User: An isoleucine sits in a loop beside the strands of this site on a Bola-like protein from Saccharomycetaceae. How does an antibody Fv meet it?

Target sequence: MILPLRWPVQRAATRFVRAGLRLYSVTAEESMIHEKLSKALQPKRLQVVDISGGCGSMFAIEVSSEKFKGLSIVKQHKLVNEILKDDIPRWHGLQLRTKAE

Starting Fv: VH: EVQLVESGGGLVQPGGSLRLSCAASGFTFREFIMHWVRQAPGKGLEWVAVIITKVDIPAYADSVKGRFTISADTSKNTAYLQMNSLRAEDTAVYYCARGRGRNSTIIGYWGQGTLVTVSS VL: DIQMTQSPSSLSASVGDRVTITCRASQDISNKLAWYQQKPGKAPKLLIYSASSLQSGVPSRFSGSGSGTDFTLTISSLQPEDFATYYCQQHYGFPFTFGQGTKVEIK

This is the structural model for those sequences.
Amino acid sequence: MILPLRWPVQRAATRFVRAGLRLYSVTAEESMIHEKLSKALQPKRLQVVDISGGCGSMFAIEVSSEKFKGLSIVKQHKLVNEILKDDIPRWHGLQLRTKAE
Amino acid sequence: EVQLVESGGGLVQPGGSLRLSCAASGFTFREFIMHWVRQAPGKGLEWVAVIITKVDIPAYADSVKGRFTISADTSKNTAYLQMNSLRAEDTAVYYCARGRGRNSTIIGYWGQGTLVTVSS
Amino acid sequence: DIQMTQSPSSLSASVGDRVTITCRASQDISNKLAWYQQKPGKAPKLLIYSASSLQSGVPSRFSGSGSGTDFTLTISSLQPEDFATYYCQQHYGFPFTFGQGTKVEIK
């Protein structure tokens, strides 16, 4: 379902947005995971993408956070896995990129 | 019209390197996942790699991990496969492929393929 | 890794025949299976995704069924242009493995 929306503040990412149309959408699970990671990590960059075509079964996540400083990549990934421990069992794949910022 | 045109195949010695390119047109490149799939002469299809273009995150088959690197340049609408430490068993036609829909890993469209021959 | 096993490896059939190709996954993959057709010298073409969803532009004589571990591609009335090799692929999880292929010959 497409609802009428205006996007005055996102002209760089949605330059061609028209009234009542969205040029991109976020699934409910993408939004929930994004919120959970935002609260836990206060990230400078965060993108959460359902790569299963909306089925909620495979995800790709990019996240950068100052909370990763001093951690090896393995430990950064373990921190994300701990935050998402109740979600990951539902998934059949997770591709994760973390960065200390 | 979705178009995928591979280039960069050729003859290379074992241990050598080669970079394949996949020039894409007819769609918003950043919104679609790109794959490489190969087919050895007379053999079946083998999935090689994927790049989740929107977040620039790759994944690989075990047979190529550590030797191959998939990448994407959204400013050029091009995906790449950097192949290092090539072996005879890497000889194949390499296909570039695009996801069926936005952010989907289901392969929907294929290029014509480019031949890579690794021989001593 | 999820192994995909196709059966038969090859078959011969006459124009108008009903042809059935099977694909078995080594674990439950829900409905996350695609079928591809490849003609000699050509790139593969998507026929079916999500076990039973027909890709746009694919003739309705092609259908897919199955869930879990056992999947079937059916051609209801074989046409001369259906001479090809058919591959299943799971899209359930990385790595996205293919079956070994089924060659269909028109006779």
């Amino acid at each position: 379902m497409i609802l009428p929306l205006r996007w005055p503040v996102q002209r760089a990412a949605t330059r061609f947005v028209r009234a009542g149309l969205r040029l991109y959408s976020v699934t409910a699970e993408e939004s929930m995971i994004h919120e959970k990671l935002s609260k836990a990590l206060q990230p400078k960059r965060l993108q959460v993408v359902d790569i299963s075509g909306g089925c909620g079964s495979m995800f790709a996540i990019e996240v950068s956070s100052e909370k990763f400083k001093g951690l090896s990549i393995v430990k950064q990934h373990k921190l994300v896995n701990e935050i998402l421990k109740d979600d990951i069992p539902r998934w059949h794949g997770l591709q994760l990129r973390t960065k200390a910022e | 019209e979705v178009q995928l045109v591979e280039s960069g195949g050729g003859l290379v010695q074992p241990g050598g390197s080669l970079r394949l390119s996949c020039a894409a047109s007819g769609f918003t490149f950043r919104e679609f996942i790109m794959h490489w799939v190969r087919q050895a002469p007379g053999k079946g299809l083998e999935w090689v790699a994927v790049i989740i273009t929107k977040v620039d995150i790759p994944a690989y088959a075990d047979s190529v991990k550590g030797r191959f690197t998939i990448s994407a340049d959204t400013s050029k609408n091009t995906a790449y496969l950097q192949m290092n430490s090539l072996r005879a068993e890497d000889t194949a036609v390499y296909y570039c492929a695009r996801g069926r829909g936005r952010n989907s890993t289901i392969i929907g469209y294929w290029g014509q393929g480019t031949l890579v021959t690794v021989s001593s | 890794d999820i192994q995909m096993t196709q059966s038969p490896s090859s078959l011969s059939a006459s124009v108008g025949d009903r042809v059935t190709i099977t694909c078995r996954a080594s674990q439950d993959i829900s409905n996350k299976l695609a079928w591809y057709q490849q003609k000699p010298g050509k790139a593969p073409k998507l026929l079916i995704y999500s076990a039973s969803s027909l890709q746009s532009g694919v003739p309705s004589r092609f259908s897919g069924s199955g869930s879990g571990t056992d999947f079937t591609l059916t051609i209801s009335s074989l046409q001369p242009e259906d001479f090809a090799t058919y591959y299943c692929q799971q899209h359930y999880g990385f790595p996205f493995t293919f079956g070994q292929g089924t060659k269909v010959e028109i006779k």

Model: That is target Ile51, surrounded by heavy-chain Ile33, Ile52 and Thr105 and light-chain Phe94, numbering sequentially along each chain. All structures and binding effects here are model predictions, and experiments might disagree. Each design is compared with the template, the best so far.

User: Could you tell me if heavy-chain Ala59Arg with Ser104Asp makes a weaker binder?

Model: Yes, much weaker in prediction, with no reliable pose. Ala59 grazes target Gln95, and Ser104 target Ile51 and Gly53. Larger, charged replacements may not fit, though either could be responsible.

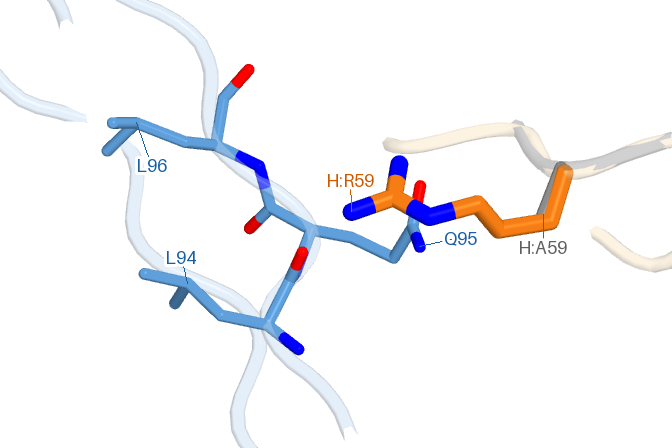
Heavy-chain Ala59Arg on the template's pose near target Gln95, with the old side chain gray, the new orange and target residues blue. Here and below, any dashes link polar atoms that lie close in one sampled model; the description keeps to bonds found in a majority of the models.

User: How's binding affected by light-chain Phe94Tyr?

Model: Very negatively, as modelled, and the pose becomes uncertain. Phe94 rests against target Ile51 and Gln95, where an added hydroxyl may lack room or a hydrogen-bond partner.

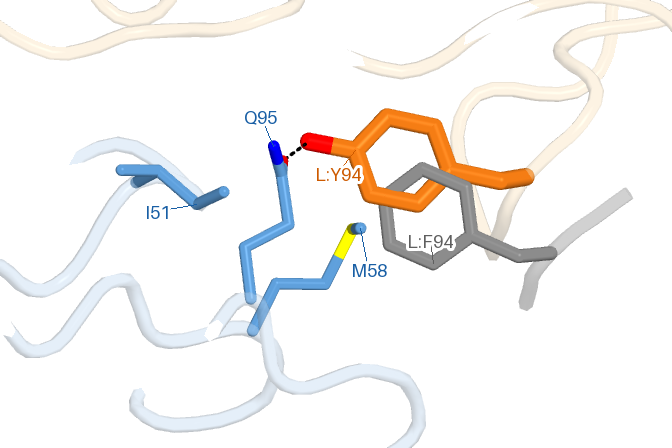
Light-chain Phe94Tyr with target Ile51, Met58 and Gln95.

User: Does light-chain Phe96Leu sacrifice binding strength?

Model: No, predicted strength improves, and this becomes the template. Leu96 gives up the ring's contact with target Met58, but light-chain Phe94 now reaches that methionine. The smaller side chain may let its neighbor settle.

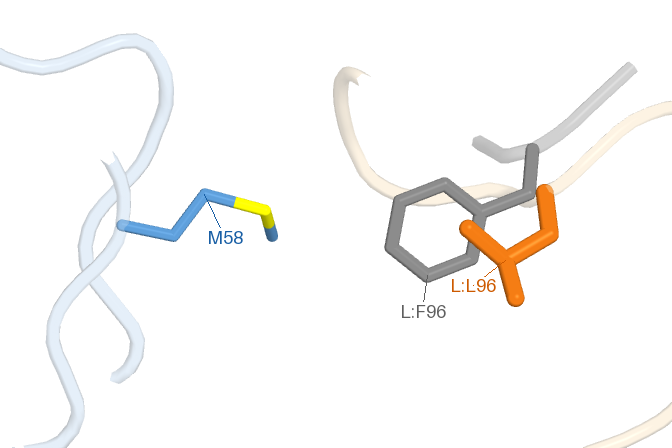
Light-chain Phe96Leu beside target Met58.

User: Do heavy-chain Lys54Asp, Val55Gln and Ile57Glu weaken binding?

Model: Yes, greatly, by prediction, leaving no dependable pose. Lys54 only skirts the target, but Val55 lies against target Gln47 and Glu62, and Ile57 against Gln95 and Arg97. Polar replacements may spoil that packing, and the new acids could repel Glu62.

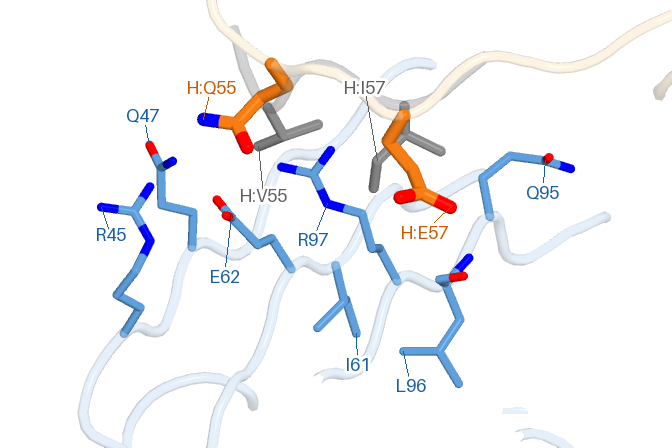
Heavy-chain Ile57Glu and Val55Gln on the template's pose, near target Gln47, Glu62, Gln95 and Arg97.

User: How's binding affected by heavy-chain Lys54Asn alone?

Model: Predicted binding falls sharply. The pose shifts, yet both side chains merely brush target Gln47 and Val49, so their contacts don't explain the loss.

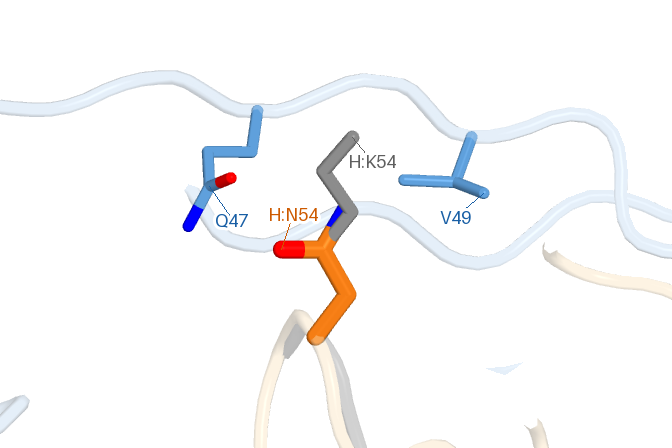
Heavy-chain Lys54Asn near target Gln47 and Val49, with the template laid onto the new pose.

User: Does heavy-chain Ile52Tyr cost binding strength?

Model: Yes, a great deal in the model, which cannot place the binder with confidence. Ile52 nestles among target Ile51, Ala60 and Gln95, a space probably too tight for tyrosine.

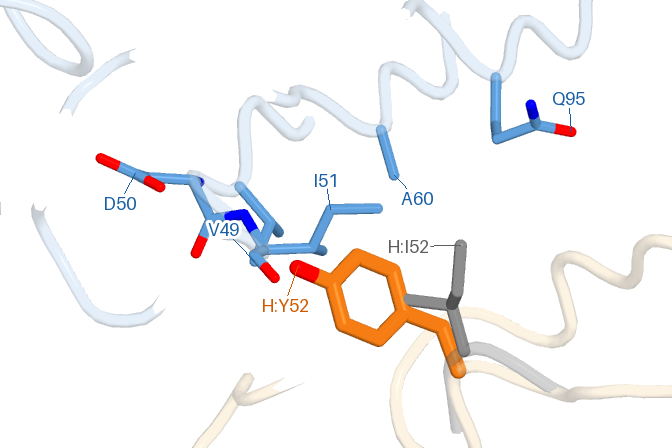
Heavy-chain Ile52Tyr on the template's pose, near target Ile51, Ala60 and Gln95.

User: Might heavy-chain Lys54Gln with light-chain Phe94Leu make a weaker binder?

Model: Stronger, in fact, by prediction, so both enter the template. Gln54 sits more firmly against target Val49 than lysine does. Leu94 keeps target Gln95 but releases Ile51 and Met58. Heavy-chain Thr105 picks up Met58, and light-chain Tyr92 gains a backbone hydrogen bond with target His92. Neither change can take sole credit.

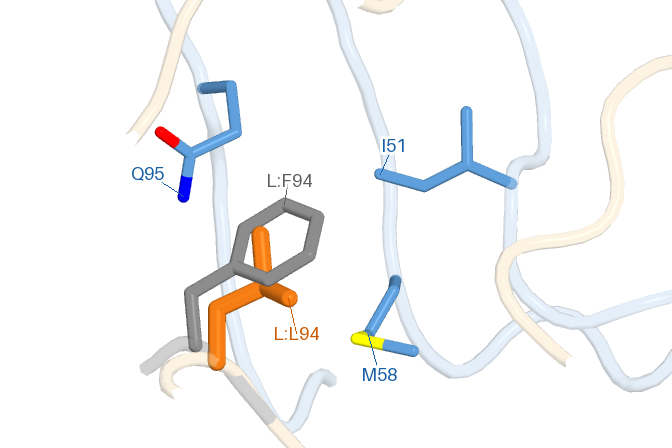
Light-chain Phe94Leu with target Ile51, Met58 and Gln95.

User: How's binding affected by heavy-chain Arg30Leu?

Model: It isn't, really, in the prediction, so the template stays. A glancing contact with target Gln47 gives way to nonpolar contact with Ala19, apparently too little to matter alone.

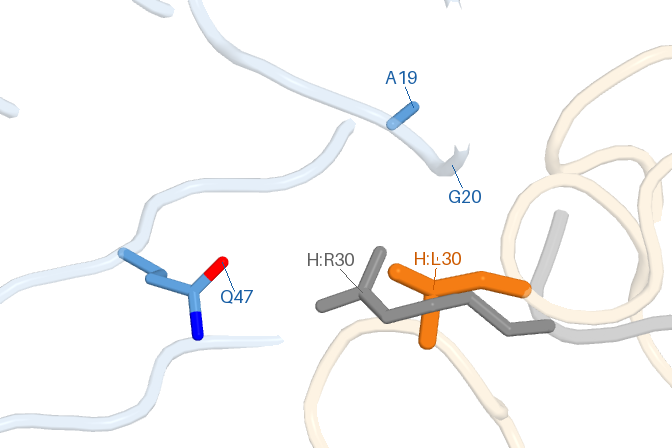
Heavy-chain Arg30Leu near target Ala19 and Gln47.

User: Does heavy-chain Ile57Lys sacrifice binding strength?

Model: Yes, predicted strength collapses, and no convincing pose emerges. Ile57 leans on target Gln95 and Arg97, and lysine would put like charges together. Since the design containing glutamate here also fares badly, losing the branched nonpolar shape may matter more than the sign of the charge.

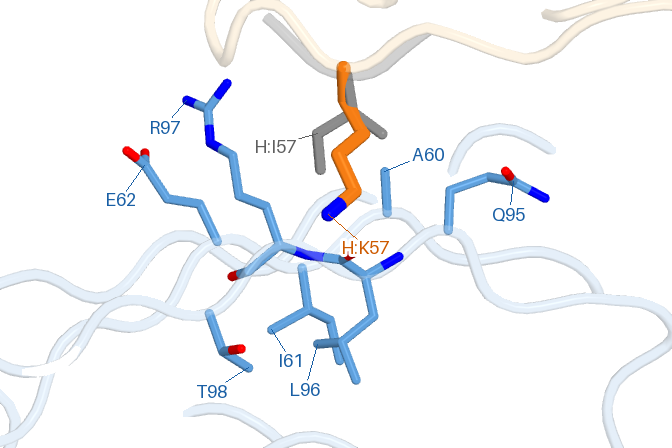
Heavy-chain Ile57Lys on the template's pose, near target Glu62, Gln95 and Arg97.

User: Is the binder weaker with heavy-chain Arg30Tyr and Glu31Phe plus light-chain Lys32Leu?

Model: Not weaker, just about equivalent as computed, and the template stands. Tyr30 hydrogen-bonds to target Gln47, while Phe31 trades a salt bridge with target Arg22 for contact with Tyr24. Light-chain position 32 stays marginal, skimming target His92 instead of Cys55. Gains and losses may cancel.

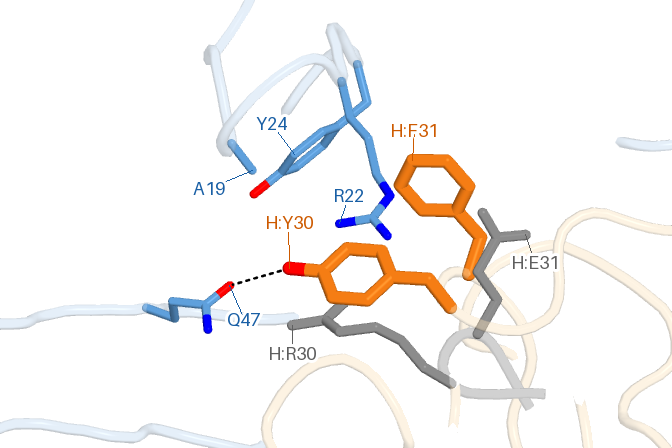
Heavy-chain Glu31Phe and Arg30Tyr with target Arg22, Tyr24 and Gln47.

User: How's binding affected by heavy-chain Pro58Ala with light-chain Tyr92Val?

Model: Negatively, the model predicts. Position 58 hardly reaches target Gln95 either way. Val92 still touches target His92 but loses tyrosine's hydrogen bonds to it. That is a plausible cause, though removing proline could also loosen the heavy-chain loop.

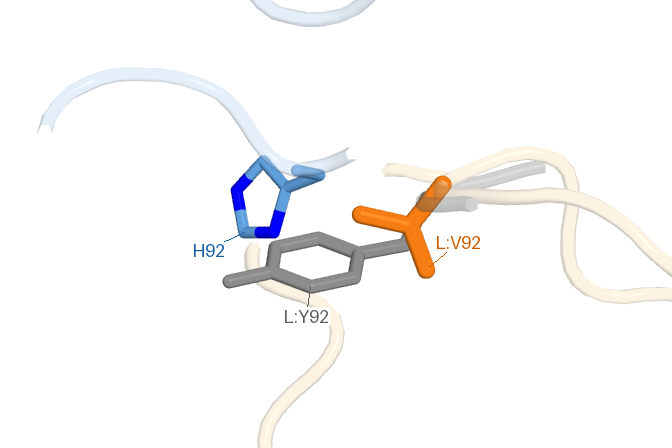
Light-chain Tyr92Val beside target His92.

User: Do heavy-chain Asp56Gly and light-chain Tyr92Ala give up binding strength?

Model: Yes, the predicted loss is large. Gly56 keeps the backbone hydrogen bond to target Arg97 but cannot form aspartate's salt bridge. Ala92 loses tyrosine's hold on target His92, only grazing it and Met58. Both losses may contribute.

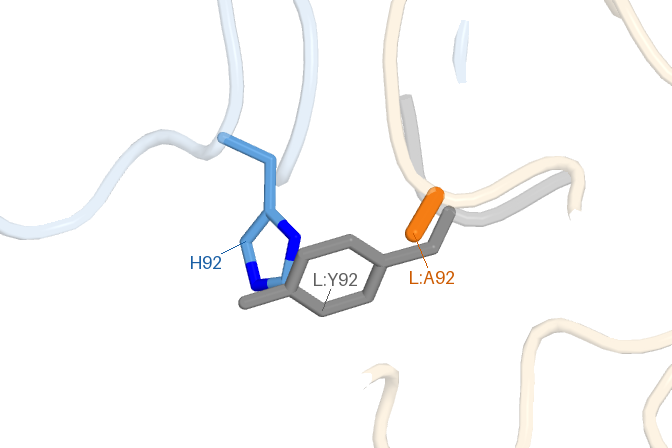
Light-chain Tyr92Ala beside target His92.

User: Could you tell me if heavy-chain Arg30Leu and Glu31Val with light-chain Gly93Arg make a weaker binder?

Model: Not weaker; stronger in prediction, and all three join the template. Leu30 meets target Ala19, and Val31 exchanges the Arg22 salt bridge for nonpolar contact with Ala19 and Tyr24. Arg93 lies against target His92, whereas glycine only skims Met58, although light-chain Tyr92 loses a hydrogen bond to that histidine. Leu30 alone is neutral, so the gain probably needs one or both of the others.

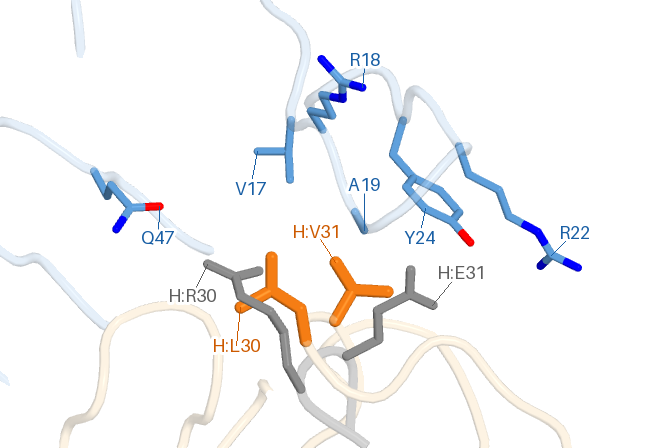
Heavy-chain Glu31Val and Arg30Leu with target Ala19, Arg22, Tyr24 and Gln47.

User: How's binding affected by heavy-chain Thr28Pro, Ile33Thr and Thr105Asn?

Model: Very negatively, by prediction, with no trustworthy pose. Thr28 touches target Ala19 and hydrogen-bonds to Tyr24. Ile33 and Thr105 both press against target Ile51, and Thr105 also bonds to its backbone and touches Met58. More polar neighbors may suit Ile51 poorly, but the changes aren't separated.

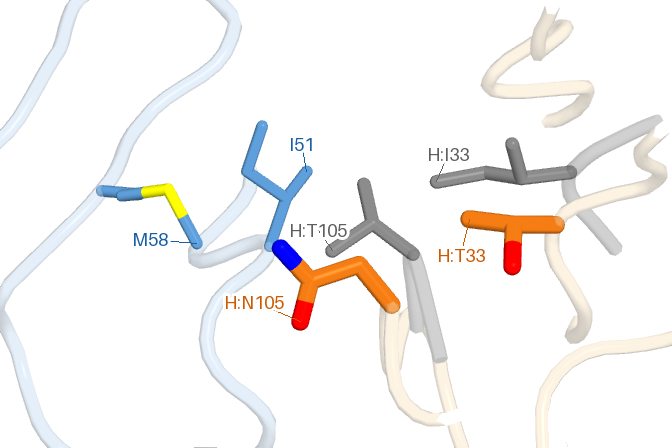
Heavy-chain Thr105Asn and Ile33Thr with target Ile51 and Met58.

User: Does heavy-chain Arg102Tyr sacrifice binding strength?

Model: Yes, severely in the model, and the binder's placement becomes doubtful. Arg102 lies along target Tyr24 and hydrogen-bonds to the backbone of Ser25. A rigid ring probably cannot do both.

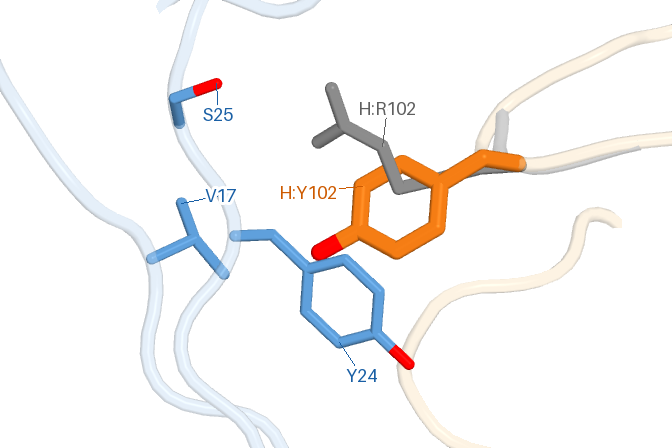
Heavy-chain Arg102Tyr on the template's pose, near target Tyr24 and Ser25.

User: Would heavy-chain Ala59Asn make the binder weaker?

Model: No, roughly equivalent in prediction, so the template is unchanged. Asparagine hydrogen-bonds to target Gln95, which alanine only brushes. The bond may simply repay the cost of displacing water.

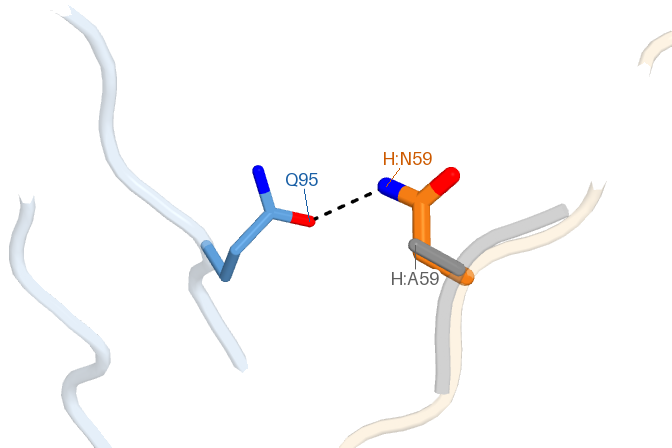
Heavy-chain Ala59Asn beside target Gln95.

User: How's binding affected by heavy-chain Asp56Gly and Asn103Arg with light-chain Arg93Gly?

Model: Predicted binding drops steeply. Arg103 keeps target Val49 and adds Tyr24 and a backbone hydrogen bond with Gly53, while heavy-chain Ile57 gains target Ala60. But Gly56 forfeits the salt bridge to target Arg97, and Gly93 the contact with His92. Heavy-chain Leu30 also leaves target Ala19, and heavy-chain Arg102 and Thr105 each lose a hydrogen bond to the target's backbone. The losses seem to outweigh the gains.

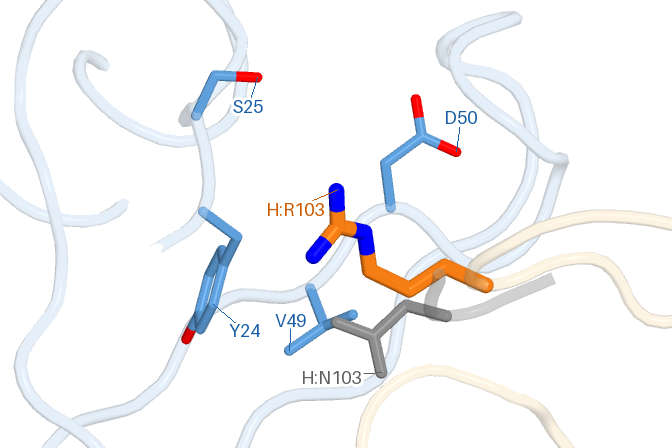
Heavy-chain Asn103Arg near target Tyr24, Ser25 and Val49.

User: Does light-chain Tyr92Thr sacrifice binding strength?

Model: Yes, predicted strength declines. Threonine hydrogen-bonds to target His92 but loses tyrosine's packing and backbone bond there. Farther away, heavy-chain Leu30, Val31 and Gln54 lose contact with target Ala19, Tyr24 and Val49, respectively. Together with the valine and alanine designs, this suggests the ring helps seat the binder.

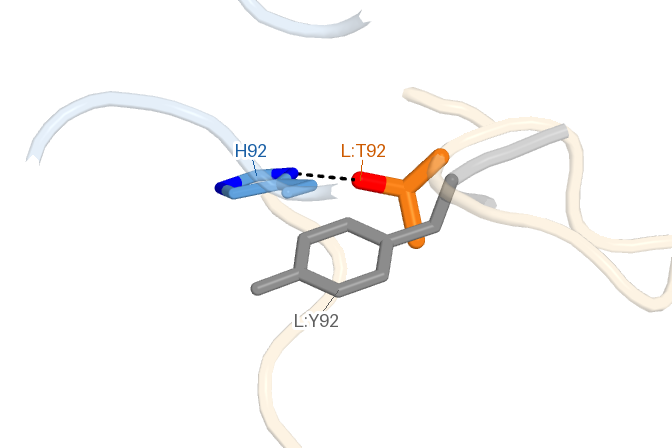
Light-chain Tyr92Thr beside target His92.

User: Which design comes out best overall?

Model: The template carrying heavy-chain Arg30Leu, Glu31Val and Lys54Gln with light-chain Gly93Arg, Phe94Leu and Phe96Leu. It is predicted to bind far better than the starting Fv, with a confidently modelled interface.

Final Fv: VH: EVQLVESGGGLVQPGGSLRLSCAASGFTFLVFIMHWVRQAPGKGLEWVAVIITQVDIPAYADSVKGRFTISADTSKNTAYLQMNSLRAEDTAVYYCARGRGRNSTIIGYWGQGTLVTVSS VL: DIQMTQSPSSLSASVGDRVTITCRASQDISNKLAWYQQKPGKAPKLLIYSASSLQSGVPSRFSGSGSGTDFTLTISSLQPEDFATYYCQQHYRLPLTFGQGTKVEIK

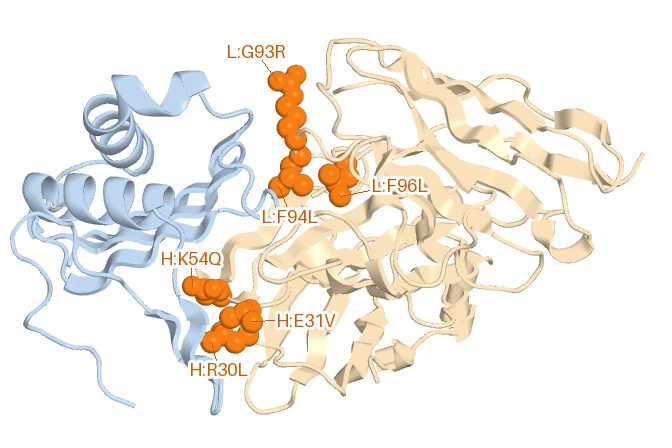
The final complex, with the target pale blue, the binder pale orange and side chains that differ from the start as orange spheres.

User: What does this target want from a binder?

Model: The predictions favor a snug, largely nonpolar surround for target Ile51, built from heavy-chain Ile33, Ile52 and Thr105, the last also bonding to the target's backbone. Along target Gln95 and Arg97, they favor branched heavy-chain Val55 and Ile57 flanking the salt bridge from Asp56. Heavy-chain Arg102 suits target Tyr24 and Ser25, and light-chain Tyr92 suits target His92.

Leucine is favored over phenylalanine at light-chain 96. Light-chain Leu94 and Arg93, heavy-chain Gln54, and nonpolar heavy-chain residues 30 and 31 facing target Ala19 and Tyr24 are supported only in combination.

The predictions argue against tyrosine at heavy-chain 52 or 102 or light-chain 94, charge at heavy-chain 57, asparagine at heavy-chain 54, and smaller side chains at light-chain 92. Glycine at heavy-chain 56 also looks unfavorable, though it never appears alone.